The target is a probable CcdB protein from Betaproteobacteria, thought to be the toxin of an addiction system, and the binder is a nanobody. The structures and binding outcomes described here all come from computation, and none has been measured.

Target sequence: MCTLSIPRPGEVVKAWMPETEEVCSPGRKFRPVFVVATDDRNGRTEVLCVYGTSQHIDRIGRGEFVVSCSDLPLEKPTKFSFRKMFWLPLDKTYFTDYEQQVSFGNLPVKYRRMLAFAAKEAGLG

Starting nanobody: QVQLQESGGGLVQAGGSLRLSCAASGTTLSINEVGWYRQAPGKERELVASIFIGRSTKYADSVKGRFTISRDNAKNTVYLQMNSLKPEDTAVYYCAVPDLFDLIFGDDERYWGQGTQVTVSS

Modelled complex:
Amino acid sequence: MCTLSIPRPGEVVKAWMPETEEVCSPGRKFRPVFVVATDDRNGRTEVLCVYGTSQHIDRIGRGEFVVSCSDLPLEKPTKFSFRKMFWLPLDKTYFTDYEQQVSFGNLPVKYRRMLAFAAKEAGLG
Amino acid sequence: QVQLQESGGGLVQAGGSLRLSCAASGTTLSINEVGWYRQAPGKERELVASIFIGRSTKYADSVKGRFTISRDNAKNTVYLQMNSLKPEDTAVYYCAVPDLFDLIFGDDERYWGQGTQVTVSS
Repeated sequence: MCTLSIPRPGEVVKAWMPETEEVCSPGRKFRPVFVVATDDRNGRTEVLCVYGTSQHIDRIGRGEFVVSCSDLPLEKPTKFSFRKMFWLPLDKTYFTDYEQQVSFGNLPVKYRRMLAFAAKEAGLG
Repeated sequence: QVQLQESGGGLVQAGGSLRLSCAASGTTLSINEVGWYRQAPGKERELVASIFIGRSTKYADSVKGRFTISRDNAKNTVYLQMNSLKPEDTAVYYCAVPDLFDLIFGDDERYWGQGTQVTVSS
């Protein structure tokens, strides 16, 4: 039985994140996601996750930001998009690979302005 | 700096309706959990309704079916539609929000508006 740690706002973890919210099941790749919020209702915790990819990090579109491997222990520089942000259930099917959670730690404060700008670009501000 | 302004309060007879507005600057309401609270004289402040992106809205039992919380992201504004008002709804109504980017970076602040008075006469 895997004891699940609750991610905190600002943490980067791995999840089976879907590419769109139309998909009601885990995504096909265990990938970095940036955690924006958690919410617990009726004993069920959900996590608001921002999609991350190591593809095309040199092309930063609207609502995107890149986190360097020197700032978090990511395997590769990772691009996150506020245009792909979904609530995921905090359970083993979404947040574990072989019953293990992965956390890369919290986003450093130096990203605050970049984060705010990306969120505004995505129409969130 | 985060600022919240409530408006739309006033004096109304029982059975009437009011629509409260909470307009924000310095924070983005669309990604934050926004709550309406009220405080009657001599009572503690209580949550009335809250809205959070992608989640069902919450209501206090005393207002379910009469009050509706909604959001206009383009105007960065949250509303509380209050129908079938009762004298017991008389209170100062406040909106409140934690700023998610403050939470992400370790600042645990909840911001409150100045409040708007709602008075329901019998």

Residues are numbered sequentially along each chain, without an antibody numbering scheme. All three binding loops of the starting design meet the target. In CDR1, T28, S30 and I31 gather around L124, near the target's C-terminus. CDR2 lies against target strands, where the binder's F52, I53 and R55 meet W87 and its R55 forms salt bridges with D39 and E46. In CDR3, F101, I104 and F105 cover a largely nonpolar surface around the target's helical L115, while D102 pairs with the target's R112.

What happens when the first trial makes the change I104L in CDR3?

The design ranks worse than the start. I104 rests against the target's P9, G10, F34 and L115, and with leucine the complex has no reliable predicted pose. The two side chains are equally large and similarly hydrophobic but branch at different carbons, so this patch may be sensitive to shape.

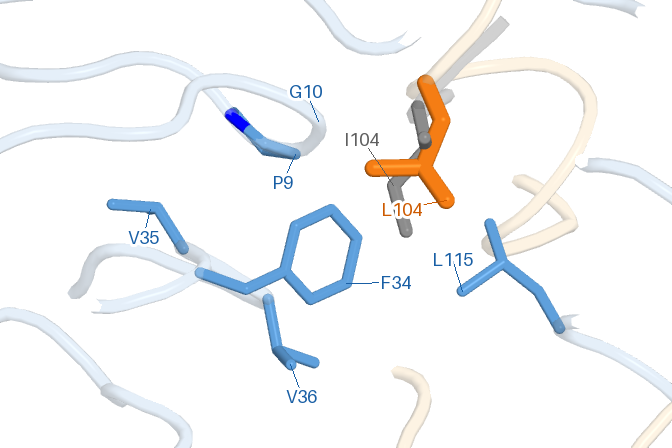
I104L beside the target's P9, G10, F34 and L115, with the old side chain in gray, the new one in orange and target residues in blue. The close-ups each come from a single predicted structure, whose polar contacts are dashed; the discussion ignores those that don't recur across predictions.

How does I104L fare together with T28D in CDR1?

This pair is expected to be a far weaker binder than the start. T28 lies against the target's L124 and hydrogen-bonds to its backbone, and the variant cannot be placed with confidence. The drop exceeds that of I104L alone, suggesting that aspartate adds a cost, perhaps by bringing charge against a nonpolar side chain.

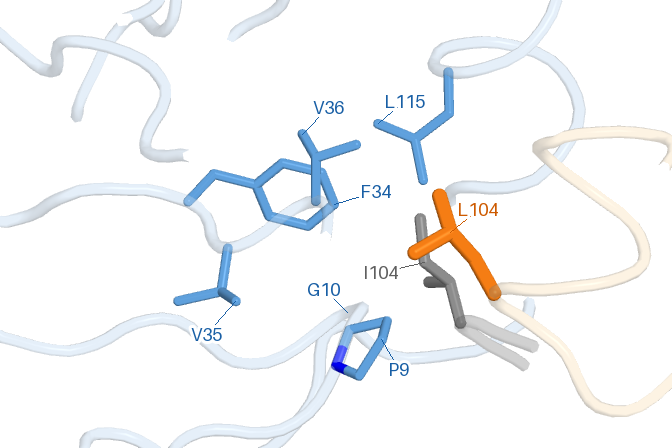
I104L among the target's P9, G10, F34, V36 and L115.

What comes of combining S56I in CDR2 with E109I in CDR3?

The result ranks worse than the start. The binder's S56 hydrogen-bonds to the target's R41 through both backbone and side chain, whereas E109 has no consistent partner on the target. Isoleucine lacks serine's hydroxyl, which may matter, but the new pose is uncertain and this trial alone cannot separate the changes.

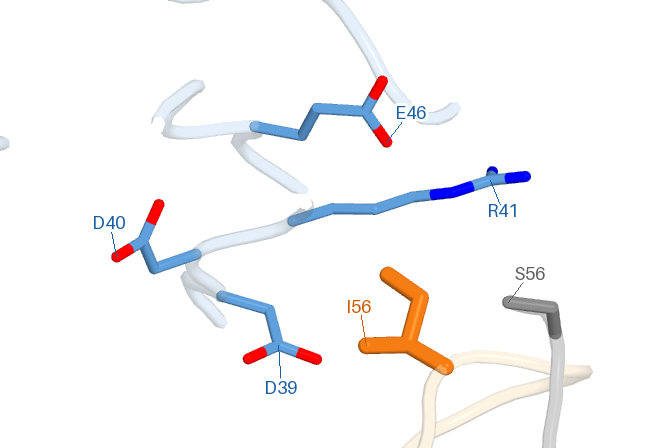
S56I near the target's D39, D40, R41 and E46.

And what does S56I do on its own?

It ranks far worse than the start, again without a dependable pose. A small polar residue appears to suit the target's R41 better than a bulky nonpolar one. E109I seems to have softened the loss in the previous trial, though the contacts do not say why.

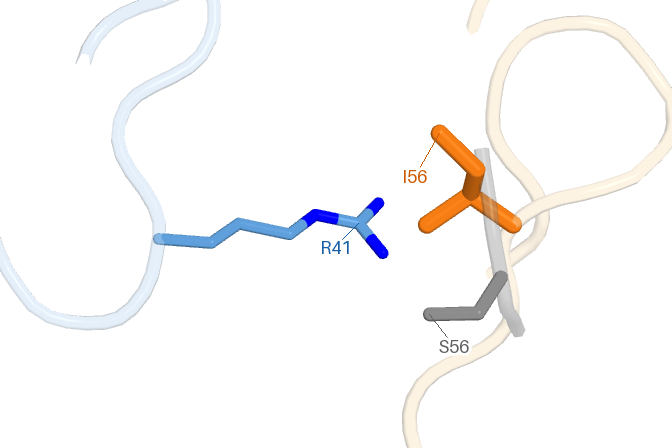
S56I, overlaid on the earlier pose, next to the target's R41.

What is the effect of R55N in CDR2?

A far weaker binder than the start is expected. R55 lies along the target's D39, R41, E46 and W87, pairing with both acids despite the nearby positive charge of R41. The variant's placement is unresolved, but asparagine is short and neutral and cannot make those salt bridges, which is a likely reason.

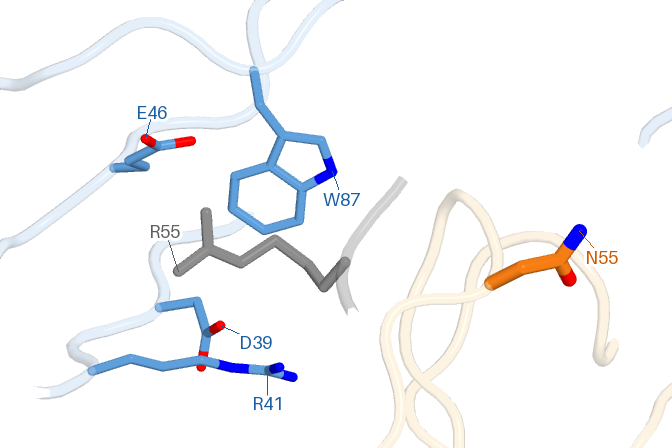
R55N, overlaid on the earlier pose, with the target's D39, R41, E46 and W87.

How does the design respond to R55V and K58E, both in CDR2?

It ranks far worse than the start, and no trustworthy pose emerges. The binder's K58 sits against the like-charged R41 of the target, so glutamate could in principle be attractive there. However, valine gives up the salt bridges of R55, and the pair puts a net negative charge near the target's D39 and E46. The separate effect of K58E remains unknown.

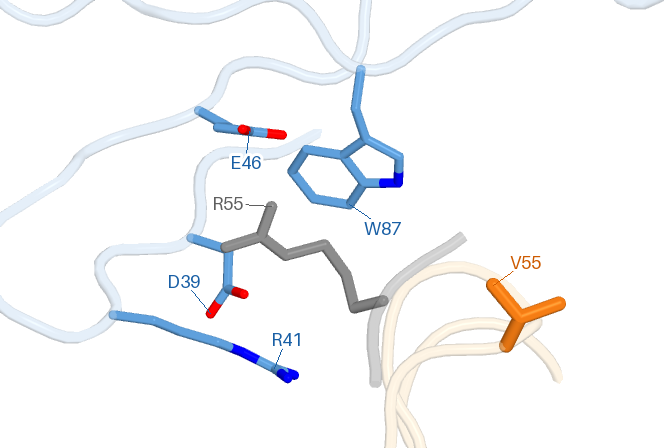
R55V, overlaid on the earlier pose, facing the target's D39, R41, E46 and W87.

Where do the CDR3 changes F101Q and R110Y lead?

They give a design that ranks far better and becomes the running best, with both changes carried forward. F101 lay on the target's L115, A116 and A119. Q101 instead rests on R112 and A116 and hydrogen-bonds to R112, a polar interaction that phenylalanine cannot offer in the same way. The binder's position 110 has no lasting target contact as either arginine or tyrosine.

The pose also shifts. The binder's T27 and T28 gain hydrogen bonds to the backbone of the target's G123, while its F52 leaves D39 and its F105 leaves L115. The gain could stem from the glutamine, an indirect effect of the tyrosine or the new seating as a whole, since neither change is tried alone.

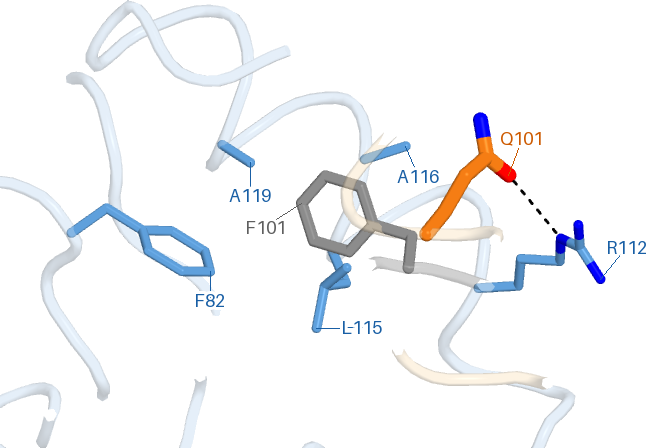
F101Q with the target's F82, R112, L115, A116 and A119.

What about I31V in CDR1 together with F105R in CDR3?

The pair ranks far worse than the running best, with its pose left in doubt. I31 touches the target's G123 and L124, and F105 spreads over L107, P108, V109 and R112. Valine trims one contact surface, while arginine replaces an aromatic ring with a positive charge beside the target's R112. Either could contribute.

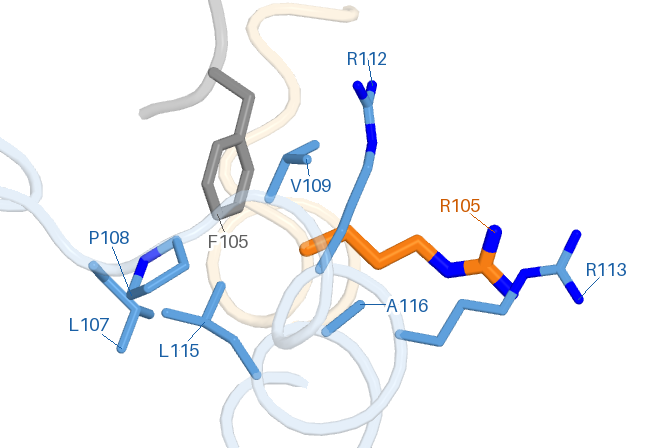
F105R, overlaid on the earlier pose, near the target's L107, P108, V109 and R112.

What does R55N do in the shifted pose?

It is expected to be a far weaker binder than the running best. R55 still bridges the target's D39 and E46 in that design, and the asparagine variant has no convincing placement. The preference for arginine therefore appears in both backgrounds.

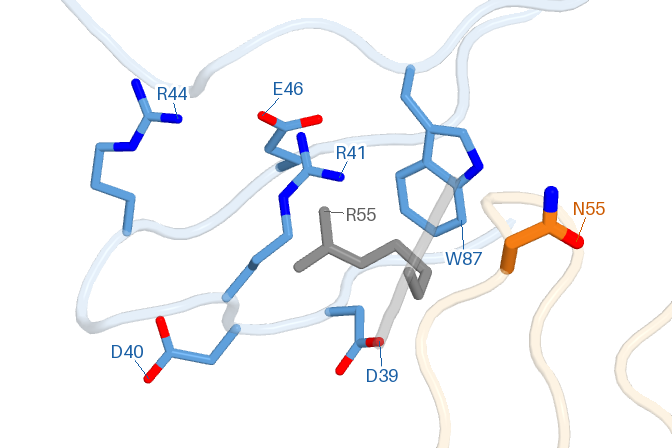
R55N, overlaid on the earlier pose, among the target's D39, R41, R44, E46 and W87.

How does L103I in CDR3 turn out?

It is expected to be a stronger binder and is carried forward in the new running best. L103 only grazes the target's V36, whereas I103 settles against P9, which the binder's I104 also touches. Branching closer to the backbone probably puts nonpolar surface where the proline ring can meet it.

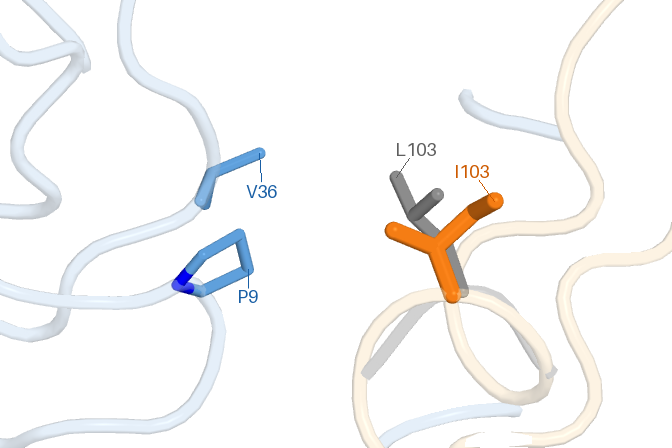
L103I beside the target's P9 and V36.

What follows from R55Y in CDR2 and V97T in CDR3?

The design ranks far worse than the running best. Y55 keeps only a backbone hydrogen bond to the target's D39, losing the salt bridges and the packing that arginine supplied. V97 just brushes the target's G125, and T97 makes no regular contact. The binder's I53 gains packing on A37 and W87, but its T27 loses hydrogen bonds to G123 and G125, and T28 bonds differently to G123. The lost salt bridges fit the other trials at position 55, although V97T may share responsibility.

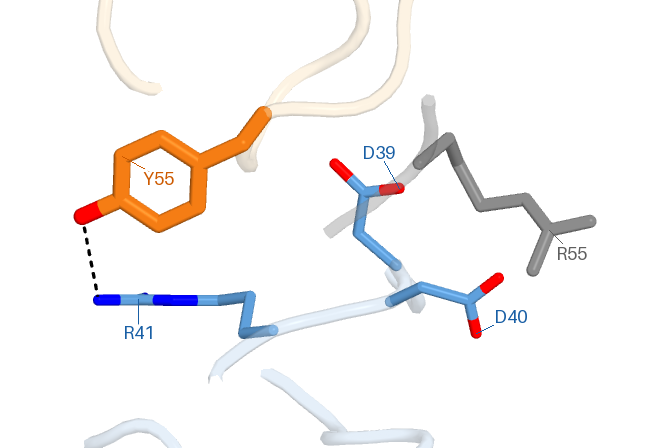
R55Y near the target's D39, D40 and R41, with the old binder overlaid on the new pose.

How do R55A in CDR2 and D102G in CDR3 compare with the running best?

Together they rank far worse, and the binder cannot be confidently positioned. The changes remove the side chains that pair with the target's D39 and E46 on one side of the interface and R112 on the other. Glycine may also loosen CDR3, but its share of the loss cannot be determined.

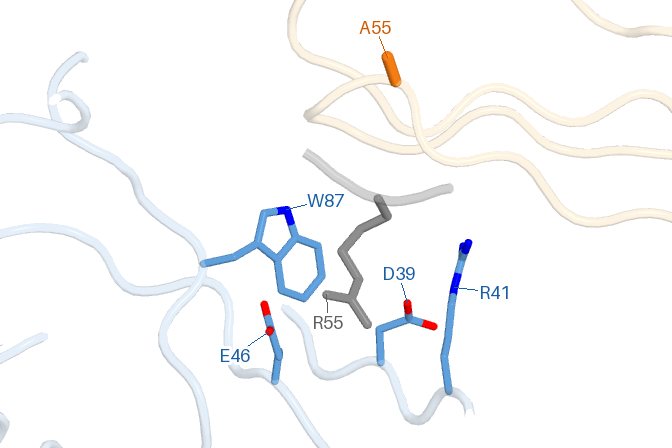
R55A, overlaid on the earlier pose, with the target's D39, R41, E46 and W87.

What happens with N32T in CDR1 and F105Y in CDR3?

This variant is expected to be a far weaker binder than the running best, and its pose is unclear. N32 hydrogen-bonds to the backbone of the target's G123 and G125 and touches L124, and the shorter threonine may not span those partners. Tyrosine adds a hydroxyl where F105 meets the mostly nonpolar L107 to V109 stretch of the target. Neither explanation is tested separately.

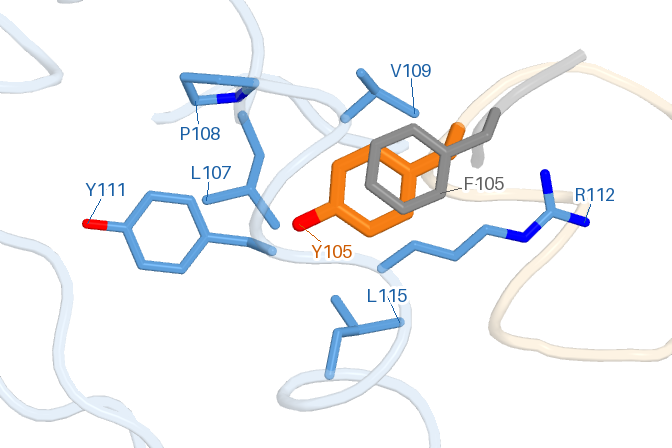
F105Y, overlaid on the earlier pose, by the target's L107, P108, V109, Y111 and R112.

What does the CDR3 change L100V do?

It ranks about the same, and the running best keeps its leucine. L100 contacts the target's V36 and F82, while V100 contacts L124 and G125 instead. Both make a backbone-to-backbone hydrogen bond with G125, so one set of nonpolar contacts seems to substitute for the other.

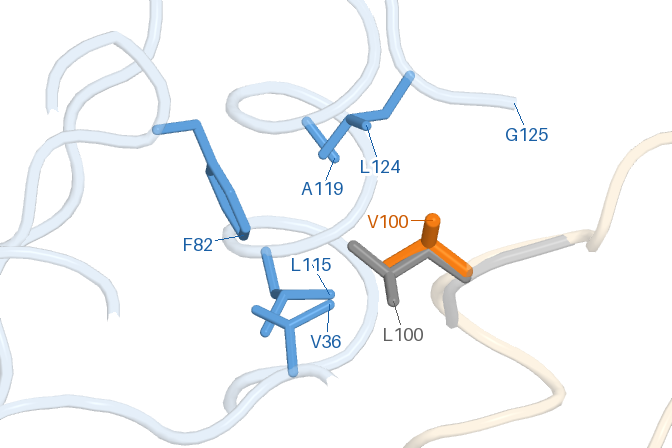
L100V among the target's V36, F82, L124 and G125.

And what of L100D at the same position?

It ranks far worse than the running best and yields no credible pose. Leucine's partners on the target, V36 and F82, offer nothing to balance a negative charge. Taken with the valine result, this suggests that nonpolar character matters more here than exact size.

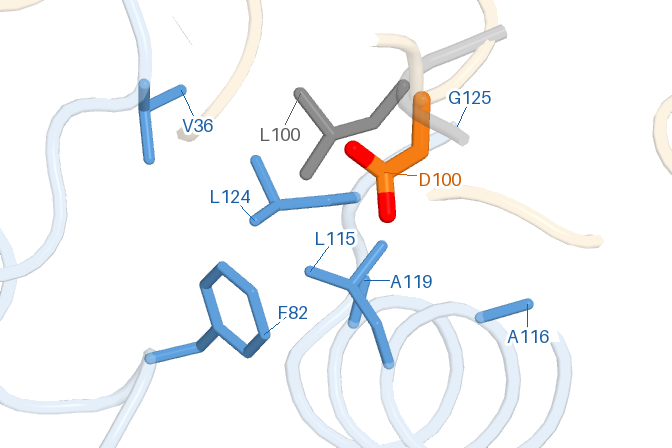
L100D, overlaid on the earlier pose, near the target's V36, F82, L115 and L124.

How does I53L in CDR2 fare?

A far weaker binder than the running best is expected. I53 makes a backbone hydrogen bond to the target's W87. L53 packs against L48 and W87 but lacks that bond, and the binder's F52 loses its own contact with L48. Leucine may disturb the seating of the loop, at a cost its new packing does not repay.

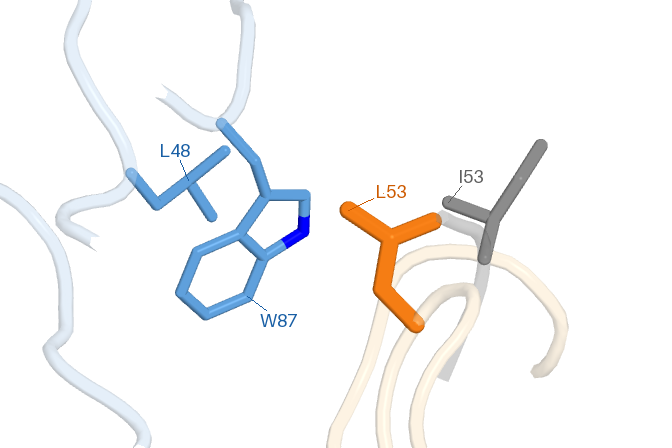
I53L beside the target's L48 and W87.

The best design overall carries F101Q, L103I and R110Y. It ranks far better than the start, and its predicted interface is moderately confident.

Final nanobody: QVQLQESGGGLVQAGGSLRLSCAASGTTLSINEVGWYRQAPGKERELVASIFIGRSTKYADSVKGRFTISRDNAKNTVYLQMNSLKPEDTAVYYCAVPDLQDIIFGDDEYYWGQGTQVTVSS

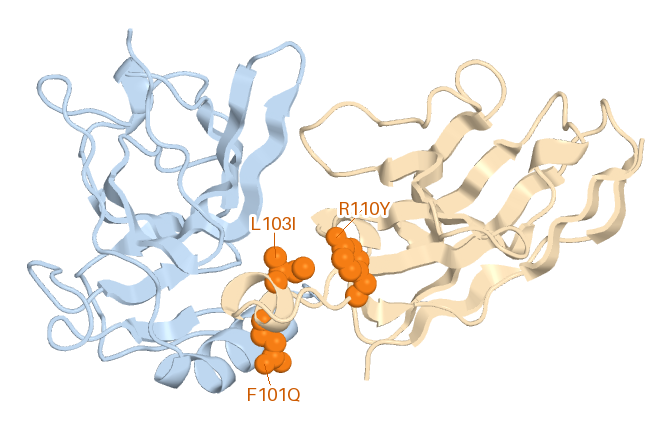
The whole final complex, with the target in pale blue, the binder in pale orange and the side chains that differ from the start as orange spheres.

For this target, the predictions favor a CDR2 that keeps R55 reaching to the target's D39 and E46, a small polar S56 beside R41, and I53 with its backbone bonded to W87. Every design that replaces R55 ranks far worse. In CDR1, the favored design uses T27, T28 and N32 to hydrogen-bond to the backbone of the target's C-terminal tail, with I31 against L124.

In CDR3, the predictions favor leucine or valine at 100 and isoleucine at both 103 and 104, next to the target's P9. The best design also surrounds the target's R112 with Q101, D102 and D107 and lays F105 over L107 to V109, though these residues are not tested individually. The predictions argue against a negative charge at 100, a bulky nonpolar residue at 56, and treating leucine and isoleucine as interchangeable at 53, 103 or 104.